# Mutations in a minibinder against a Nocardiopsaceae tetratricopeptide repeat protein

The target is a tetratricopeptide repeat protein from Nocardiopsaceae.

Target sequence: MTEQHSEDCEAPRIPRPAATPEALPKAVSRITPSRLKEFDRRLVEACTEALELQRLSPLHLFCFSWAHFIEIERHPATARRLAELENMVGTGHPDTRSAVQEISRILRETDAALGR

Starting binder sequence: QEARIIHLIIFRLSPRDIDVIAAALQSAASDDDDDDDPDFPVFISELLSAFFAYLRRRRRRRRRR

The two are predicted to dock like this:
Amino acid sequence: MTEQHSEDCEAPRIPRPAATPEALPKAVSRITPSRLKEFDRRLVEACTEALELQRLSPLHLFCFSWAHFIEIERHPATARRLAELENMVGTGHPDTRSAVQEISRILRETDAALGR
Amino acid sequence: QEARIIHLIIFRLSPRDIDVIAAALQSAASDDDDDDDPDFPVFISELLSAFFAYLRRRRRRRRRR
């Protein structure tokens, strides 16, 4: 019988969504609805850039960026820690260097979890 | 890859937060010694470069009549 580890085993708030313009806004609506306007703005920006460049890469980057955001936010412990670190940065806390390093670590770990 | 991580930082943080990071890290780096990550100054330089590129693109887009 496997013992449960409660320290960072909080269940994710939603399953991992497909990294598509159809699935991603549904996830944002569930987890952080206040970001939907930003989602729509960035979608328009990505489409505009794709047309200017005649390449799909801005759209791929858009989907990846939001999938990465959701991967963090759907895990409450990770989302809470990252919010603390972002607040330290935003207020100019003396430990900002350490905070940036930990932000970078979280971003790298999330990137690896997505198999990129 | 540092470029992807830098992009994700720019994606998550506001332009004001990036400015605060640049100012704070310039100040903190002046008092650090040899036990710091030696790649951190390169990382900061790349972050600032990407941030200024982002600001230039946003400013040109807004300025058109």

All structures and outcomes described here are computed predictions, not experimental measurements.

## Binder helices 2 and 3, from target Glu86 to Gln101

The first mutant changes binder Leu25 to Arg and Asp32 to Ala, and is predicted to be strongly deleterious. In the starting design, Leu25 in helix 2 rests against target Arg97, and loop residue Asp32 forms a salt bridge with the same arginine. The mutant cannot be placed reliably on the target. Adding a positive charge near Arg97 while removing a negative one is a plausible cause, although neither mutation is tested alone. The starting design remains the parent, the best design so far, on which the next mutant is built.

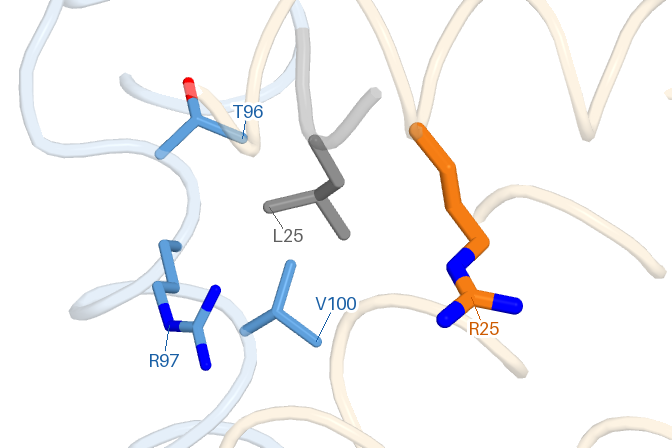
Leu25 to Arg is overlaid on the parent's pose, with the old side chain in gray, the new one in orange, and target Thr96, Arg97 and Val100 in blue. Here and below, any dashes link polar atoms that lie close in one sampled model; the text counts only contacts that most of the models share.

Changing Asp17 to Gln in helix 2 together with Phe40 to Gln in helix 3 is predicted to be neutral. Asp17 only grazes target Val89 and Gly90, whereas Gln17 hydrogen bonds to the backbone of target Glu86. Gln40 gives up the packing of Phe40 against target Arg97, Val100 and Gln101, while binder Phe43 gains contact with target Ser104. Gains and losses may offset each other, and the parent is retained.

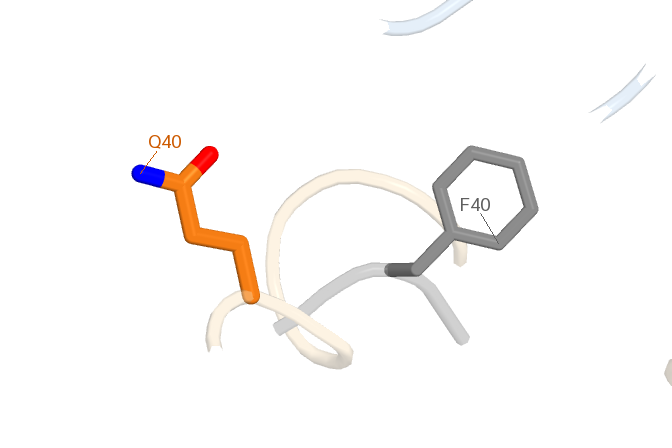
Phe40 to Gln is shown with the parent overlaid on the mutant's pose and no target residue near enough to draw.

With Asp17 to Gln alone, the design is far more likely to bind, by the model. Gln17 settles against target Gly90, although binder Ile21 and Phe40 lose their packing with target Val100. Removing a negative charge near target Glu86 may matter more than the modest new contact. Comparison with the preceding mutant also implies that Phe40 to Gln cancels a large benefit. This mutant becomes the parent.

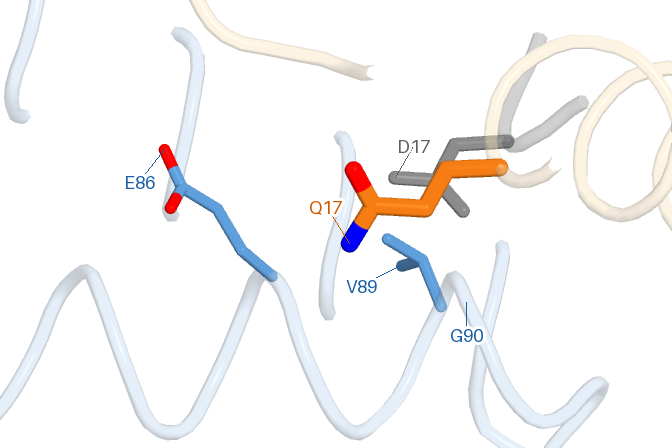
Asp17 to Gln is shown beside target Glu86, Val89 and Gly90.

The pairing of Ala28 to Leu in helix 2 with Ile44 to Tyr in helix 3 is computed to be highly unfavorable. Leu28, like the alanine, hardly reaches target Arg97. Ile44 only brushes target Val100, whereas Tyr44 lies against both Arg97 and Val100 and hydrogen bonds to the Arg97 backbone. Binder Gln17 meanwhile loses its packing with target Gly90. These contacts do not readily explain so large a penalty, and the pair is dropped.

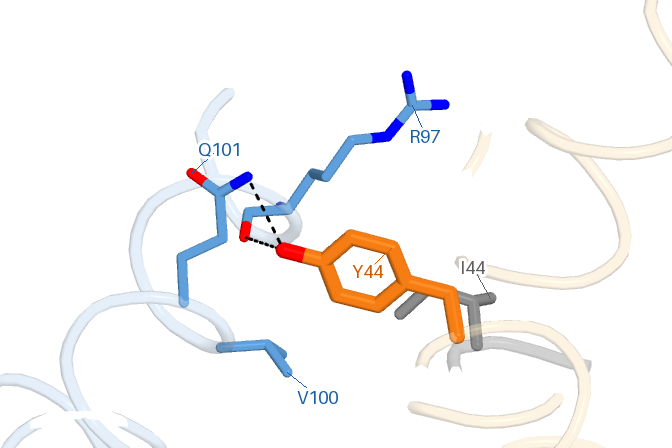
Ile44 to Tyr is shown with target Arg97, Val100 and Gln101.

Mutating Ile21 to Gln in helix 2 leaves the design much less likely to bind, by the model. Ile21 makes a hydrophobic contact with target Val89, and the mutant has no dependable bound arrangement. In this parent, a polar amide apparently cannot replace that contact, so Ile21 stays.

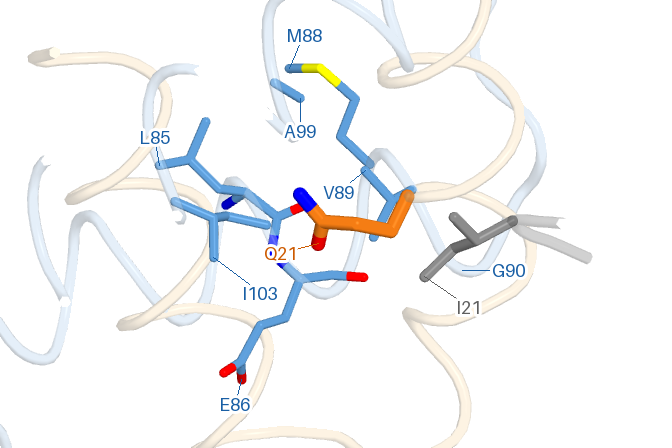
Ile21 to Gln is overlaid on the parent's pose among target residues including Leu85, Glu86, Val89 and Ile103.

## The edges of the interface and the turn at target Gly90

A triple mutant, Arg4 to Leu, Val20 to Ser and Phe40 to Arg, is predicted to be strongly deleterious. In helix 1, Leu4 keeps the contact with target Phe64 but loses the salt bridge to target Asp111. In helix 2, Ser20 stays in marginal contact with target Val89 and Gly90. Arg40 trades packing against target Arg97 and Gln101 for a like charge near Arg97, while binder Ile21 regains target Val100. Either electrostatic change could contribute to the penalty, and the parent stands.

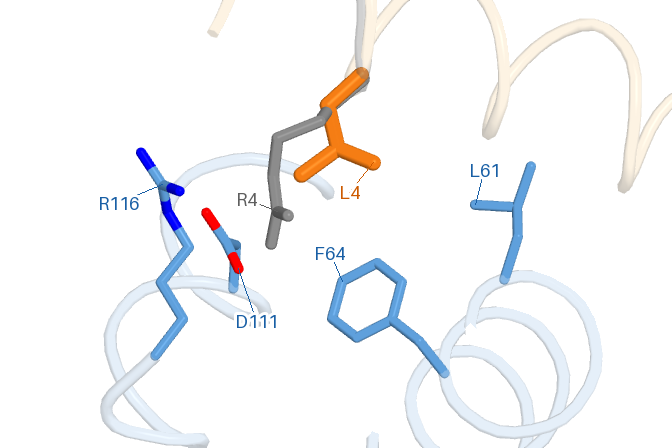
Arg4 to Leu is shown with target Leu61, Phe64, Asp111 and Arg116.

Asp31 to Asn, in the loop after helix 2, is predicted to be neutral. Both side chains merely skim target Arg97, which suggests that the charge at this peripheral position contributes little. The mutation is not kept.

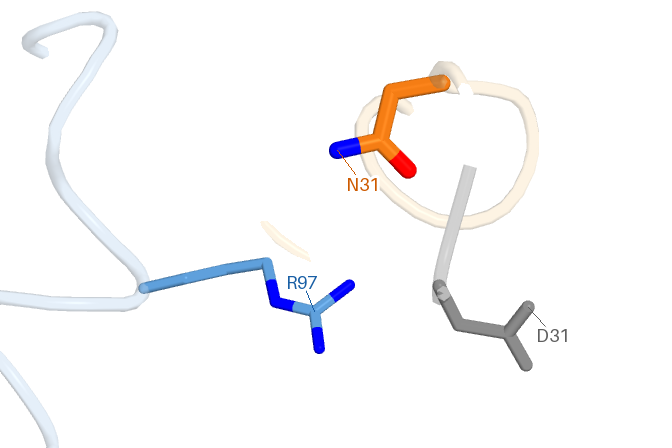
Asp31 to Asn is shown near target Arg97, with the parent overlaid on the mutant's pose.

Three mutations along helix 2, Val20 to Ser, Ala24 to Asn and Ala28 to Leu, are together computed to be favorable. Ser20 and Leu28 turn glancing contacts into packing against target Gly90 and Arg97, respectively. Where Ala24 rests on target Thr96, Asn24 meets target Gly92 and hydrogen bonds to the backbone of target Val89 and Gly90. An amide plausibly suits this spot because the end of a helix exposes backbone carbonyls.

Elsewhere, binder Arg12 gains a backbone hydrogen bond with target Arg35 and contact with target Ile72, and binder Phe40 regains target Val100. Binder Phe11 loses its backbone hydrogen bond with target Arg42, and Gln17 its packing with target Gly90. No single mutation can be credited, and all three pass into the new parent.

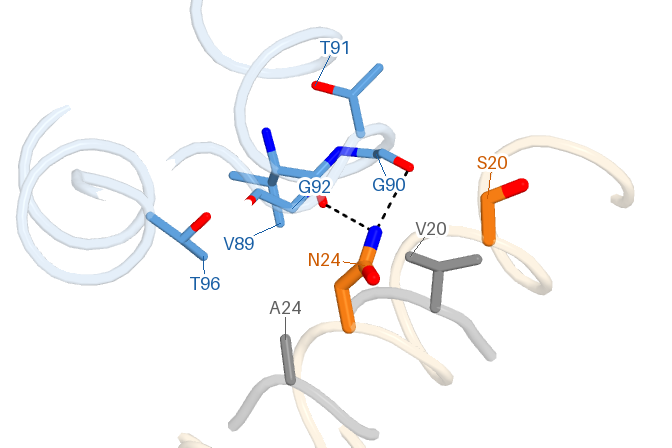
Ala24 to Asn and Val20 to Ser are shown with target Val89, Gly90, Thr91, Gly92 and Thr96.

On this parent, Ile21 to Gln combined with Phe52 to Arg is predicted to be beneficial. Gln21 preserves the contact with target Val89 and adds a hydrogen bond to the backbone of target Glu86. Position 52, in helix 3, has no persistent target contact as either residue. The contrast with the earlier Gln21 mutant could reflect the remodelled helix 2, an indirect effect of Arg52, or both. The two mutations are carried forward.

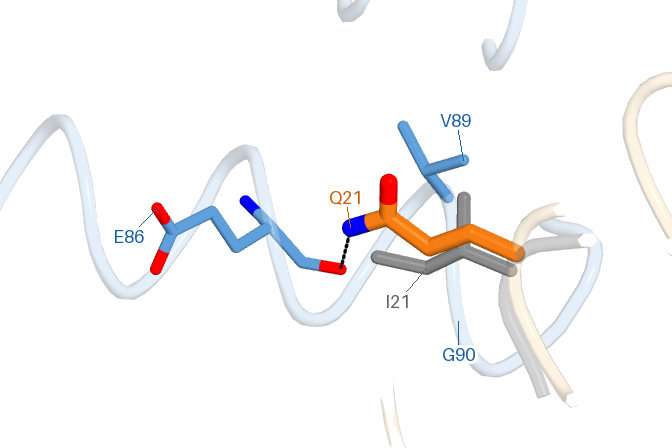
Ile21 to Gln is shown beside target Glu86, Val89 and Gly90.

## The surfaces around target Val100 and Glu86

Ile44 to Tyr on its own is computed to be highly unfavorable. The isoleucine makes only light contact with target Val100, yet its replacement leaves no well-defined complex. Here the penalty belongs to the tyrosine, perhaps because its bulky ring disturbs how helix 3 sits against the target or the rest of the binder. The parent keeps Ile44.

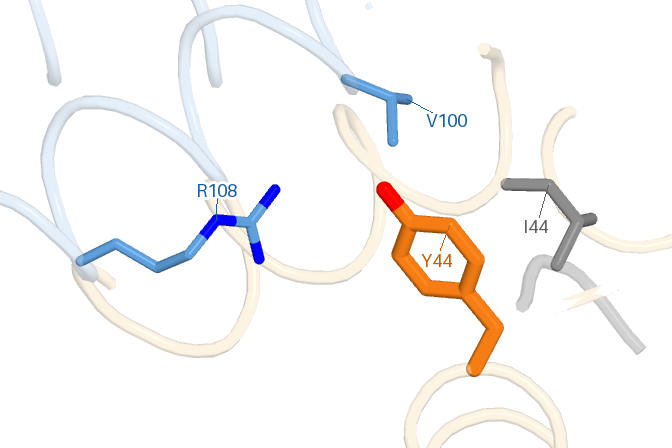
Ile44 to Tyr is overlaid on the parent's pose with target Val100 and Arg108.

The mutant combining Gln21 to Met, Phe40 to Arg and Ile44 to Tyr is far less likely to bind, by the model. Met21 still touches target Val89 but loses the hydrogen bond to target Glu86, and Arg40 keeps none of the phenylalanine's packing. Tyr44 again contacts target Val100 and bonds to the Arg97 backbone, and binder Leu28 reaches target Thr96. The added contacts evidently do not compensate, and the mutant is discarded.

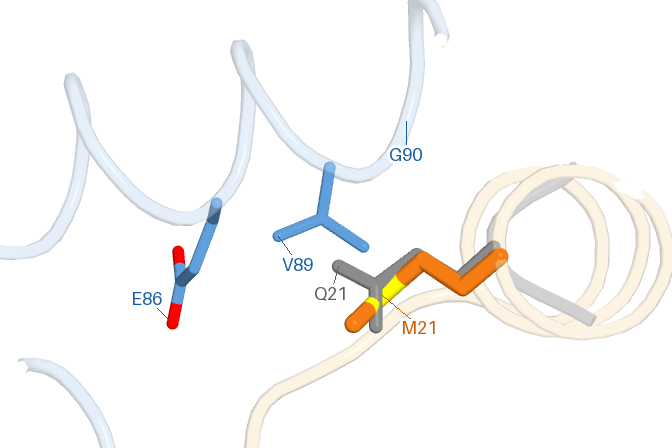
Gln21 to Met is shown with target Glu86, Val89 and Gly90.

Changing Arg12 to Lys, Ser20 to Tyr and Phe40 to Trp is predicted to be strongly deleterious. In the parent, Arg12 of helix 1 lies against target Phe69, Ile72 and Leu82 and forms salt bridges with Glu73 and Glu86. Ser20 sits lightly by target Val89 and Gly90, and Phe40 covers the patch around target Val100. The mutant's placement is uncertain. Lysine may fail to span both glutamates as the broad guanidinium group does, and the larger rings may fit poorly, but these effects cannot be separated. None of the mutations is adopted.

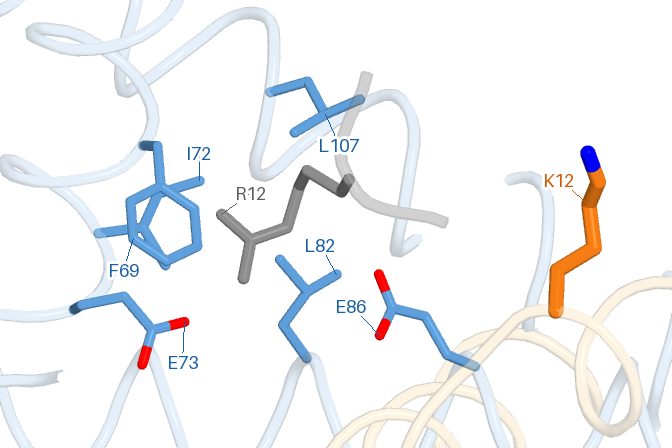
Arg12 to Lys is overlaid on the parent's pose with target Phe69, Ile72, Glu73, Leu82, Glu86 and Leu107.

## Binder helix 1 against target Phe64 and Leu107

Leu8 to Glu makes the design much less likely to bind, by the model. Leu8 nestles against target Phe64 and His68, and no reliable complex emerges with glutamate. The likely reason is the cost of burying a carboxylate against aromatic side chains in place of a hydrocarbon. Leu8 is retained.

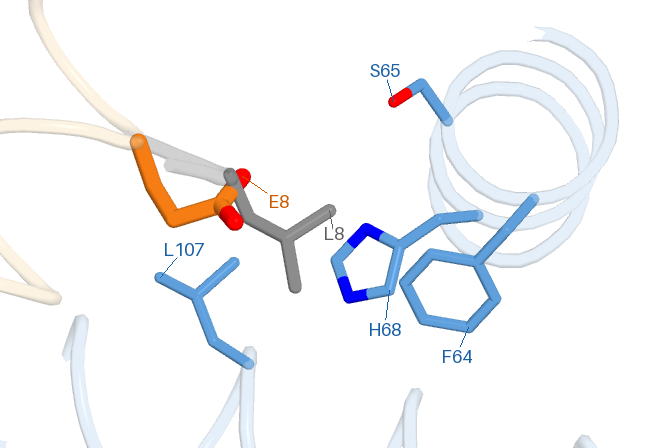
Leu8 to Glu is shown with target Phe64, Ser65, His68 and Leu107.

Together, Ile9 to Val, Ser20 to Gln and Leu28 to Phe are predicted to be neutral. Val9 maintains the contact with target Leu107, Gln20 sits more closely against target Gly90, and Phe28 covers target Thr96 as well as Arg97. Binder Phe11 also picks up target Phe69. These positions seem to tolerate some variation, but the extra contacts bring no net predicted gain, and the parent is unchanged.

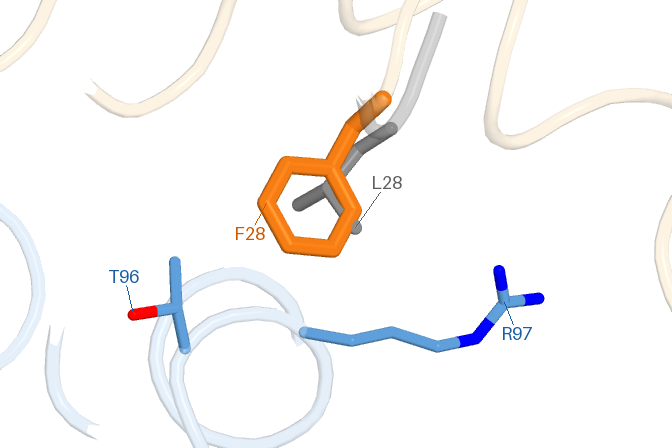
Leu28 to Phe is shown beside target Thr96 and Arg97.

The double mutant Leu8 to Glu and Phe40 to Arg is computed to be highly unfavorable. It puts charges into two hydrophobic contacts, one with target Phe64 and His68 and the other with target Arg97, Val100 and Gln101, and yields no trustworthy bound structure. Because Glu8 alone has a similar effect, the result says little about Arg40. Both mutations are set aside.

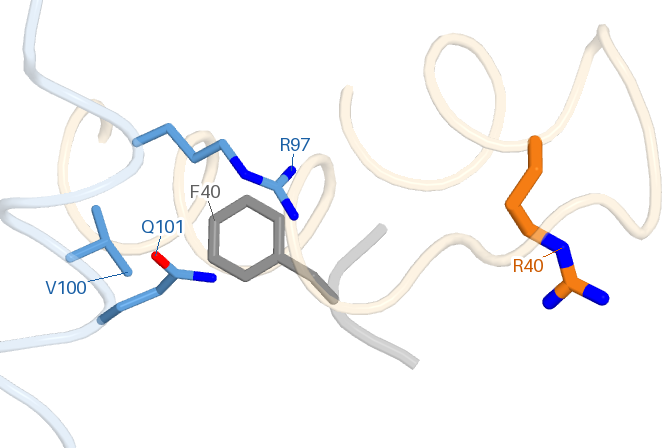
Phe40 to Arg is overlaid on the parent's pose with target Arg97, Val100 and Gln101.

Ile5 to Leu is predicted to be neutral. Leucine keeps the isoleucine's contacts with target Ser104 and Leu107 and loses the one with Arg108. An aliphatic side chain of this size appears sufficient regardless of its branching, and the parent keeps Ile5.

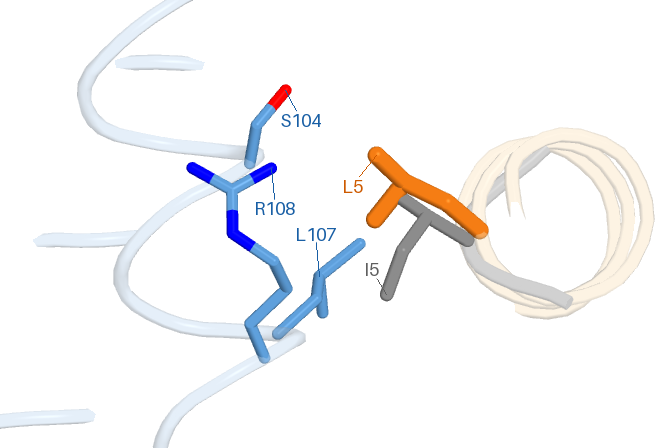
Ile5 to Leu is shown with target Ser104, Leu107 and Arg108.

## The whole interface

The best design carries Asp17 to Gln, Val20 to Ser, Ile21 to Gln, Ala24 to Asn, Ala28 to Leu and Phe52 to Arg. By the model, it is far more likely to bind than the starting design, and its interface is predicted with confidence.

Final binder sequence: QEARIIHLIIFRLSPRQIDSQAANLQSLASDDDDDDDPDFPVFISELLSAFRAYLRRRRRRRRRR

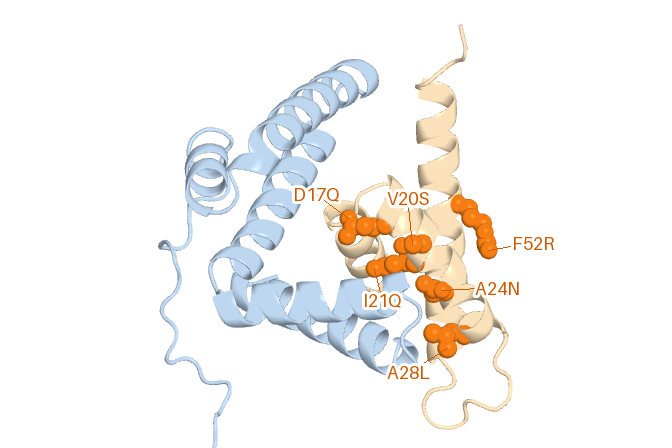
The final complex is shown with the target in pale blue, the binder in pale orange and the side chains that differ from the start as orange spheres.

The predictions favor a binder whose helix 1 presents a largely hydrophobic face. Aliphatic residues at positions 5 and 9 meet target Leu107, Leu8 meets target Phe64 and His68, and Phe11 meets target Arg42, Ser65 and Trp66. Polar contacts flank this face: Arg4 pairs with target Asp111, His7 hydrogen bonds to target Ser65, and Arg12 bridges target Glu73 and Glu86. Of these, Leu8 has the most direct support, while His7 and Phe11 are never varied.

On helix 2, the clearest predicted gain comes from neutral Gln in place of Asp at position 17. Amides at positions 21 and 24 bond to the target backbone at Glu86, Val89 and Gly90, while Leu25 and Leu28 rest against target Val89 and Arg97, respectively. Both amides are favored only as parts of combinations, and Gln21 alone is predicted to be strongly deleterious in an earlier parent. On helix 3, the predictions favor Phe40 against target Arg97, Val100 and Gln101.

The predictions argue against Glu at binder position 8, Tyr at 44 and Gln at 40. On the weaker evidence of combined mutations, they also discourage adding positive charge near target Arg97 or replacing binder Arg4 or Arg12. Additional contacts alone do not reliably raise the predicted likelihood of binding.